# Side-chain swaps in a minibinder against an Arm DNA-binding domain-containing protein

The starting design was a three-helix minibinder of 94 residues that laid its first and third helices against the target, an Arm DNA-binding domain-containing protein from Gammaproteobacteria.

Target sequence: MGKLNARKVAALAKDEPRKTADGNDLYFVVPASGEPFWILRFSINGCRPEMTIGSYPELSLADARDAAFTIFLYVNCKLKRLFE

Starting design: SMYLKLARNLRILARYHKKQIGKMSDKKAKKLAQKELKKLQKVQRKFRKLAKQWNAVEMSGKGDEKKMRRLKKAIKKRADEFFSAGNKIEAIMQ

A model of the two together, with the target as the first chain:
């Protein structure tokens, strides 16, 4: 279960610059300037790269979670589970 | 549609690979990875086209089960090809 919901995300988007965790390495970023966006920090081959998933509100919280789940499956060589 | 959402997510992964390849300093490895990236991007485009066809059949309400089974099989094959290309890119990147 993630810590955010659609109402909180909308409120955060209008608030001060901040990076807020949803859980499962998904973060909502409100930058000092520009549109809010989603990032995922994941583990691959002993590294923890950061990936920008997309902008808010183009990607909703649900969209960002869906993308994070797909990326998790991909990195862990489990993408086939989407077809079972 | 689930497959259209997956197509979007595969494009996000393709952009990630492109960015990582762009950071590579080994010119030989970079060219090899770029070749695999082109395959991965082509597969993502094929996946998206199939996802659109699936969505169209689903929205039509006609219940063409034979076509949907054929599309799901093709969609799964493109996903496997995407994963294979992605793994090759990661292996090249040292």
């Amino acid at each position: 279960m993630g810590k955010l919901n659609a109402r909180k995300v909308a409120a955060l988007a209008k608030d001060e610059p901040r990076k807020t965790a949803d859980g499962n390495d998904l973060y909502f970023v409100v930058p000092a300037s520009g549109e809010p966006f989603w990032i995922l920090r994941f583990s691959i081959n002993g590294c923890r790269p950061e990936m920008t998933i997309g902008s808010y509100p183009e990607l909703s919280l649900a969209d960002a979670r869906d993308a994070a789940f797909t990326i998790f499956l991909y990195v862990n060589c489990k993408l086939k589970r989407l077809f079972e | 549609s689930m497959y259209l959402k997956l197509a979007r997510n595969l494009r996000i992964l393709a952009r990630y690979h492109k960015k990582q390849i762009g950071k590579m300093s080994d010119k030989k490895a970079k060219k090899l990875a770029q070749k695999e990236l082109k395959k991965l991007q082509k597969v993502q485009r094929k996946f998206r086209k199939l996802a659109k066809q699936w969505n169209a059949v689903e929205m039509s309400g006609k219940g063409d089960e034979k076509k949907m089974r054929r599309l799901k099989k093709a969609i799964k094959k493109r996903a496997d090809e995407f994963f294979s290309a992605g793994n090759k890119i990661e292996a090249i990147m040292q």

Helix 1 ran past the target's acidic D63 and D66 toward its nonpolar F42, M51 and I53, and helices 1 and 3 both touched target Y74 and F83. All structures and outcomes here reflect a computer model's view of the interface, not laboratory measurements. Each step made one swap in the parent sequence, meaning the best design up to that point.

## E to D at position 90

The binder was changed from E to D at position 90, and a large impairment of binding was predicted. E90, in helix 3, had rested against target I44, whereas the variant could not be placed reliably on the target. Aspartate is one methylene shorter and may have offered I44 too little nonpolar surface. E90 stayed.

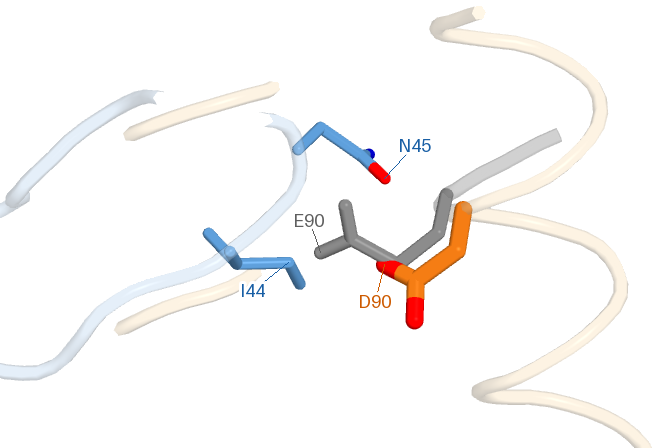
E to D at position 90, with the old side chain gray, the new one orange, and target I44 and N45 blue. Each close-up shows one of several predicted models, with close polar atoms joined by dashes; the text counts only contacts that most of the models share.

## L to I at position 13

For predicted binding, L to I at position 13 was highly beneficial. Both side chains reached from helix 1 to target I71 and Y74, so the contacts alone did not explain the gain. Isoleucine branches closer to the backbone and perhaps fitted this surface more snugly. I13 entered the parent sequence.

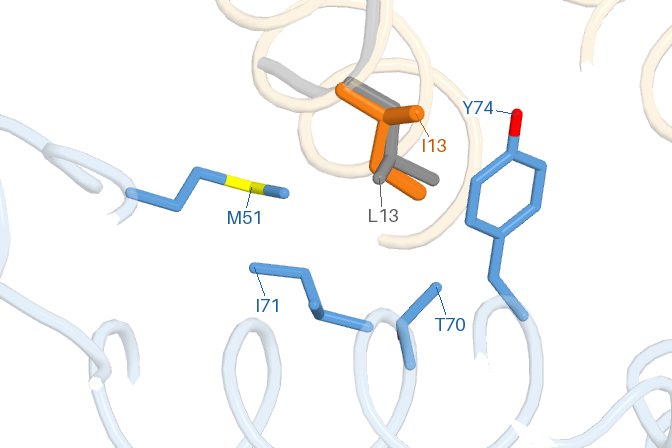
L to I at position 13, with target M51, T70, I71 and Y74.

## Y to F at position 3

The variant with Y to F at position 3 was predicted to have roughly unchanged affinity. Either ring on helix 1 lay against target F83, suggesting that the tyrosine hydroxyl contributed little. The parent sequence kept Y3.

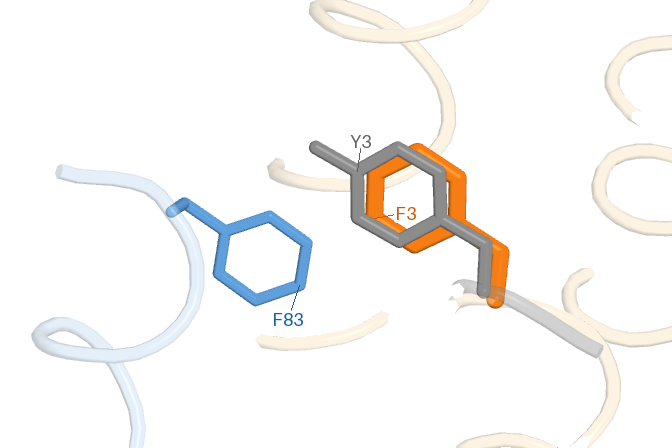
Y to F at position 3, beside target F83.

## K to R at position 5

With K to R at position 5, the binder was expected to hold the target more tightly than the parent sequence did. K5, in helix 1, had only grazed target D66. R5 formed a salt bridge with it, and binder N9 gained a hydrogen bond to the D66 backbone. Arginine's longer reach and flat guanidinium group probably suited the carboxylate better. R5 was carried forward.

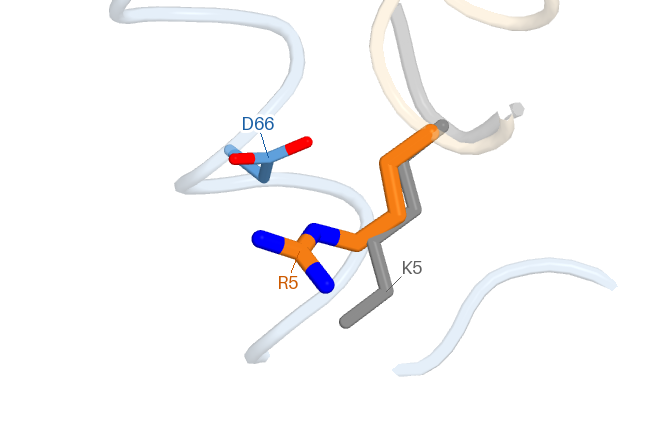
K to R at position 5, beside target D66.

## W to Y at position 54

Swapping W to Y at position 54 had essentially no net effect on computed binding. Neither residue at this helix 2 site made lasting contact with the target, which likely explained the tolerance. Binder I12 picked up a contact with target M51 without evident benefit, and W54 remained.

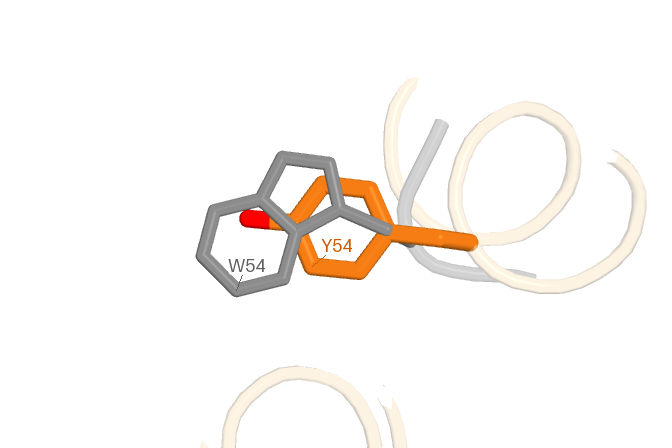
W to Y at position 54, with no target residue near enough to draw.

## H to I at position 17

For modelled binding, H to I at position 17 was very harmful. H17, in helix 1, had both leaned on target Y74 and hydrogen-bonded to it, while the variant had no dependable position on the target. Isoleucine lacks both a ring and a polar group, and either loss could have mattered. The swap was dropped.

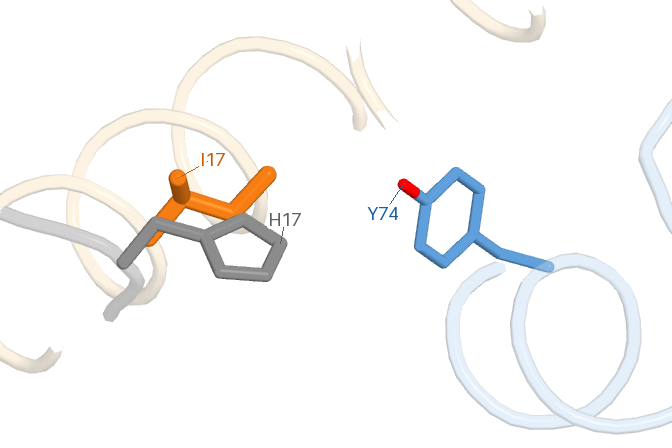
H to I at position 17, beside target Y74.

## F to W at position 83

The swap of F to W at binder position 83 was predicted to leave affinity about the same. Tryptophan on helix 3 touched target Y74 and C77 as phenylalanine had, although binder N9 lost its hydrogen bond to the backbone of target D66. The larger ring apparently fitted without adding anything, so phenylalanine stayed.

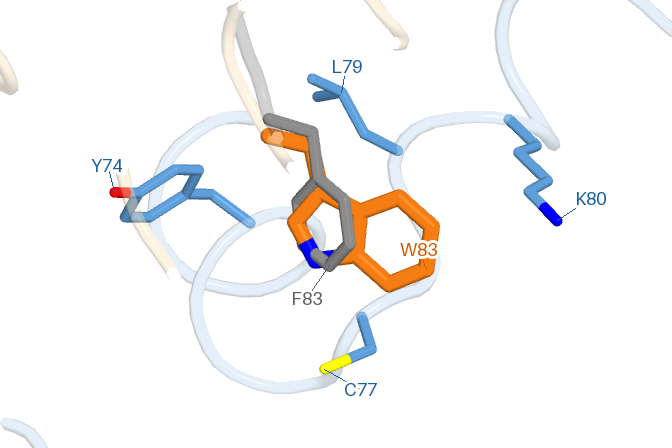
F to W at binder position 83, with target Y74, C77, L79 and K80.

## Y to V at position 3

The mutant with Y to V at position 3 was expected to bind far more weakly than the parent sequence. Valine failed to maintain the contact with target F83, and binder K76 lost touch with that ring too. Since phenylalanine had been tolerated, the position seemed to need the reach or flat face of an aromatic ring. Y3 was retained.

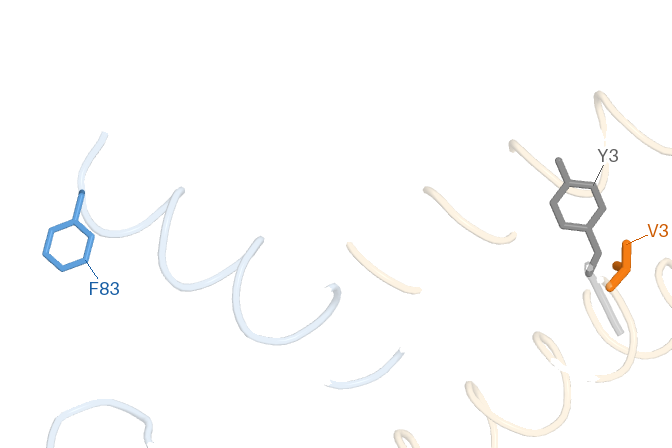
Y to V at position 3, beside target F83.

## K to E at position 76

The binder was changed from K to E at position 76, with little net effect on predicted binding. Both residues on helix 3 lay against target F83, suggesting that the contact used their hydrocarbon stems and was indifferent to charge. K76 stayed.

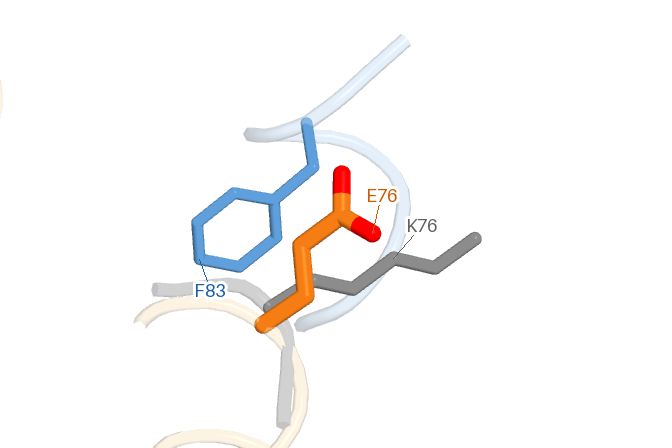
K to E at position 76, beside target F83.

## E to I at position 90

For computed binding, E to I at position 90 was beneficial. In the parent sequence, E90 by now only brushed target I44. I90 settled against both I44 and Y74, and binder Q94 gained a contact with target N45. Together with the aspartate step, this suggested a site that rewarded nonpolar surface. I90 joined the parent sequence.

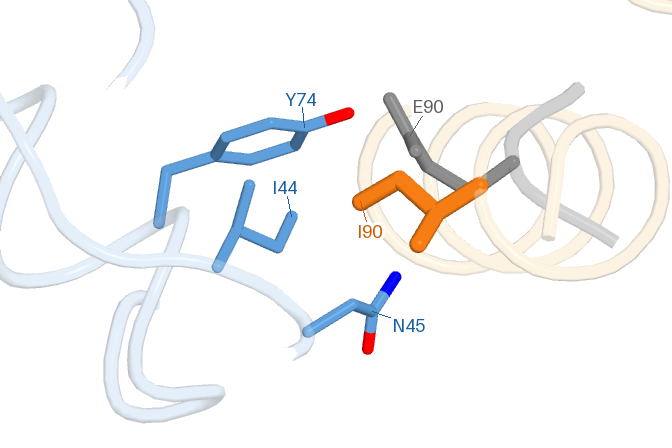
E to I at position 90, with target I44, N45 and Y74.

## A to F at position 79

The variant with A to F at position 79 had sharply lower predicted affinity. A79, in helix 3, had touched target F83. Phenylalanine also reached target L79 and K80, and the binder's own F83 gained a contact with L79. These additions did not account for the loss, though the bulky ring may have crowded a close fit around target F83. A79 was kept.

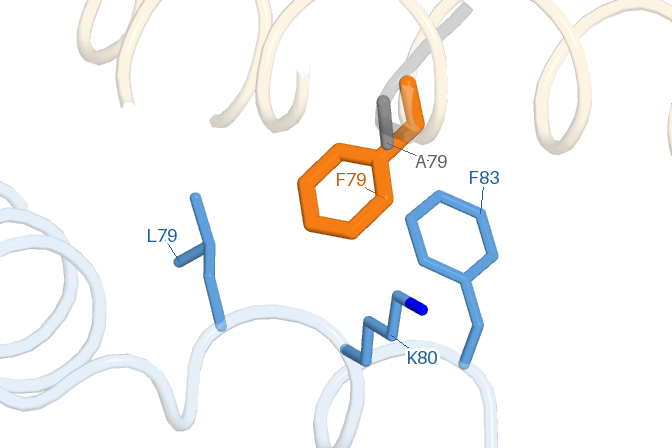
A to F at binder position 79, with target L79, K80 and F83.

## N to Y at position 9

With N to Y at position 9, binding was expected to be far weaker than for the parent sequence. From helix 1, N9 had hydrogen-bonded to target T70 and to the side chain and backbone of D66, while nestling against A67 and T70. The variant gave no convincing complex, probably because tyrosine was too large to reproduce that compact polar network. N9 remained.

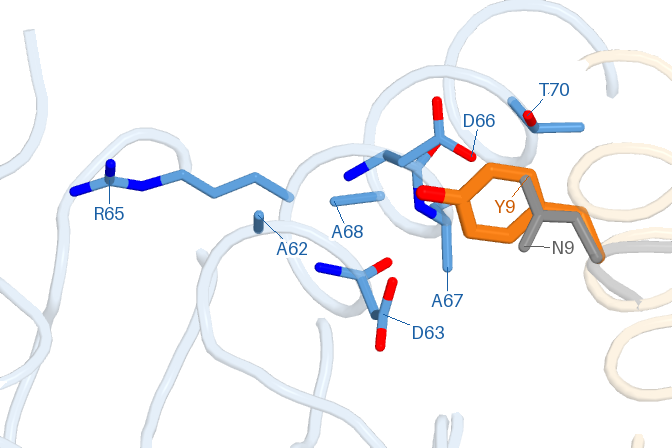
N to Y at position 9, overlaid on the parent sequence's pose, with target residues including D66, A67 and T70.

## R to N at position 5

Changing R to N at position 5 severely impaired modelled binding. R5 had formed a salt bridge with target D66, and without it the binder's placement became uncertain. Asparagine is short and neutral, whereas lysine and arginine are long and positive, so reach and charge plausibly both counted. R5 stayed.

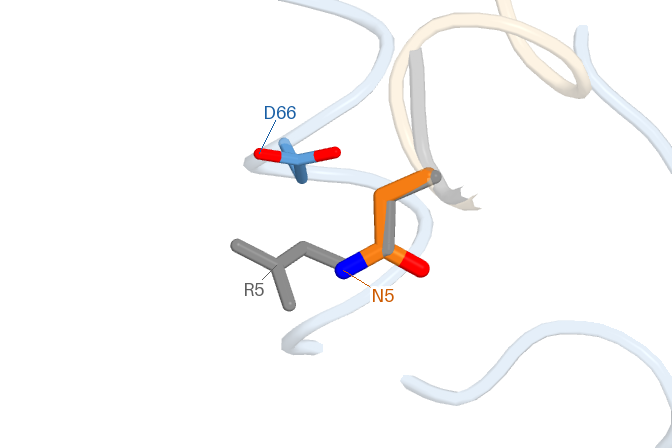
R to N at position 5, overlaid on the parent sequence's pose, beside target D66.

## I to F at position 13

For predicted binding, I to F at position 13 was very damaging. The ring still touched target Y74 but exchanged I71 for M51, and binder H17 no longer rested against Y74. With isoleucine ahead of both leucine and phenylalanine, shape appeared to matter beyond hydrophobicity. The parent sequence kept I13.

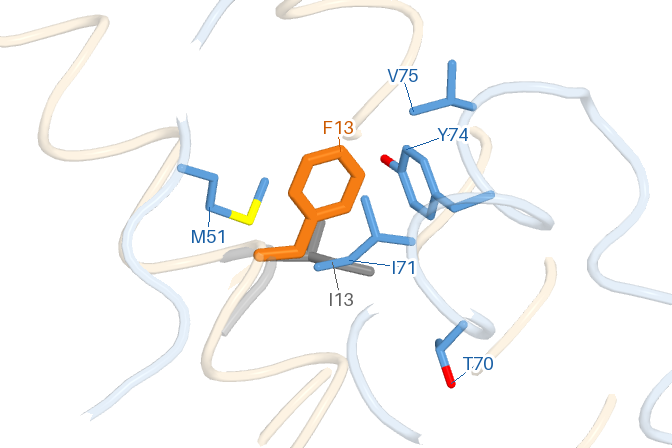
I to F at position 13, with target M51, T70, I71, Y74 and V75.

## A to K at position 79

The swap of A to K at position 79 was predicted to lower affinity. Lysine only skimmed target F83, which alanine had sat against. Both larger replacements had now fared worse, consistent with a space best suited to a small side chain. A79 remained.

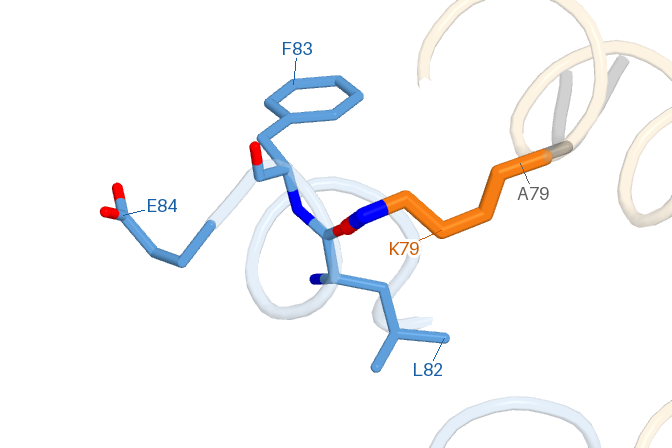
A to K at binder position 79, with target L82, F83 and E84.

## N to Y at position 87

The mutant with N to Y at position 87 was expected to bind much as the parent sequence did. N87, in helix 3, had scarcely reached target Y74, whereas tyrosine pressed against Y74 and C77. The backbone of binder G86 gained a hydrogen bond to Y74, but binder F83 traded Y74 for target L79 and K80, and binder I75 lost target F83. Gains and losses may have cancelled, and N87 stayed.

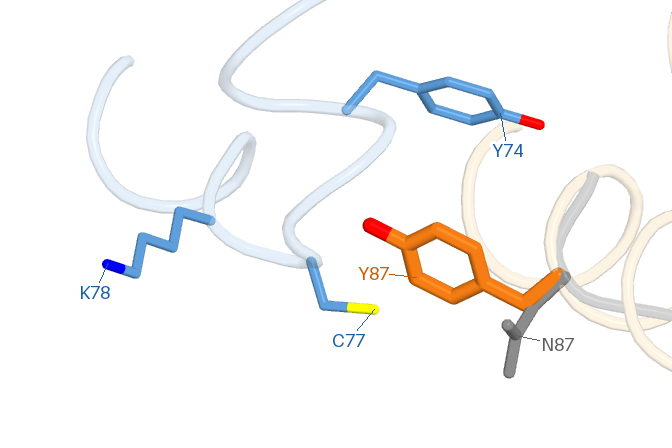
N to Y at position 87, with target Y74, C77 and K78.

## R to V at position 8

The binder was changed from R to V at position 8, and predicted binding was impaired. R8, in helix 1, had lain along target L59 and D63 and formed a salt bridge with D63. Valine held no lasting contact. Binder R5 moved its salt bridge from D66 to D63, and binder N9 lost its bond to the D66 backbone, suggesting that one arginine could not serve both aspartates. R8 was retained.

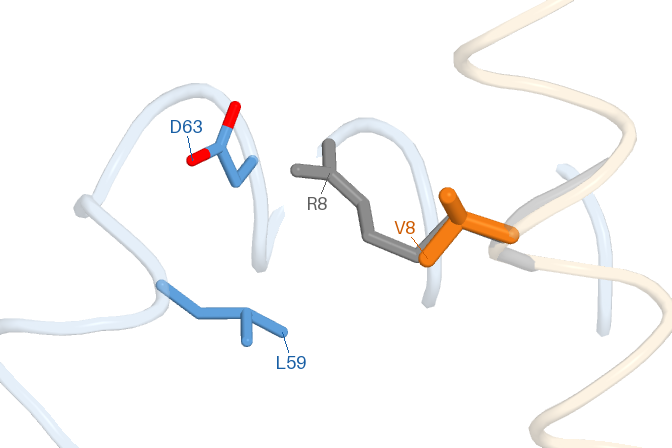
R to V at position 8, with target L59 and D63.

## The resulting design and what the target favored

The best design combined L to I at position 13, K to R at position 5 and E to I at position 90. It ranked far above the start in predicted binding, and its interface was modelled with confidence.

Final design: SMYLRLARNLRIIARYHKKQIGKMSDKKAKKLAQKELKKLQKVQRKFRKLAKQWNAVEMSGKGDEKKMRRLKKAIKKRADEFFSAGNKIIAIMQ

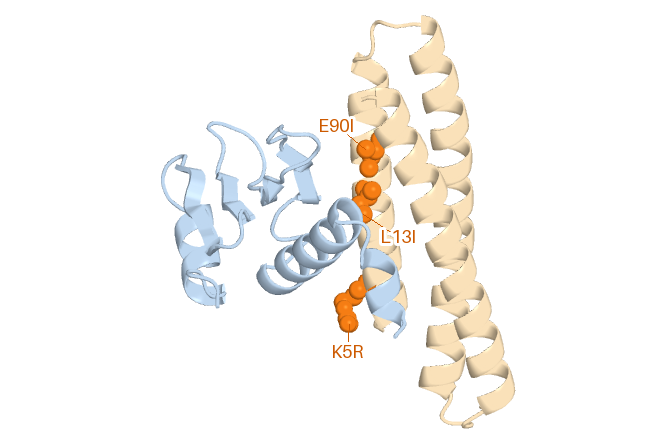
The final complex, with the target pale blue, the binder pale orange and side chains that differ from the start as orange spheres.

On the target's polar patch, the predictions favored arginines at binder positions 5 and 8, paired with D66 and D63 respectively, and a compact asparagine at 9 bonding to D66 and T70. Around target Y74, they favored histidine at 17 and isoleucines at 13 and 90, which also reached target I71 and I44. Target F83 was best met by an aromatic ring at binder position 3 and a small alanine at 79.

Binder positions 54, 76, 83 and 87 each tolerated the one swap tried. The predictions argued against bulkier residues at 9, 13 and 79, short replacements at 3, 5 and 8, aspartate at 90, and loss of the hydrogen-bonding ring at 17.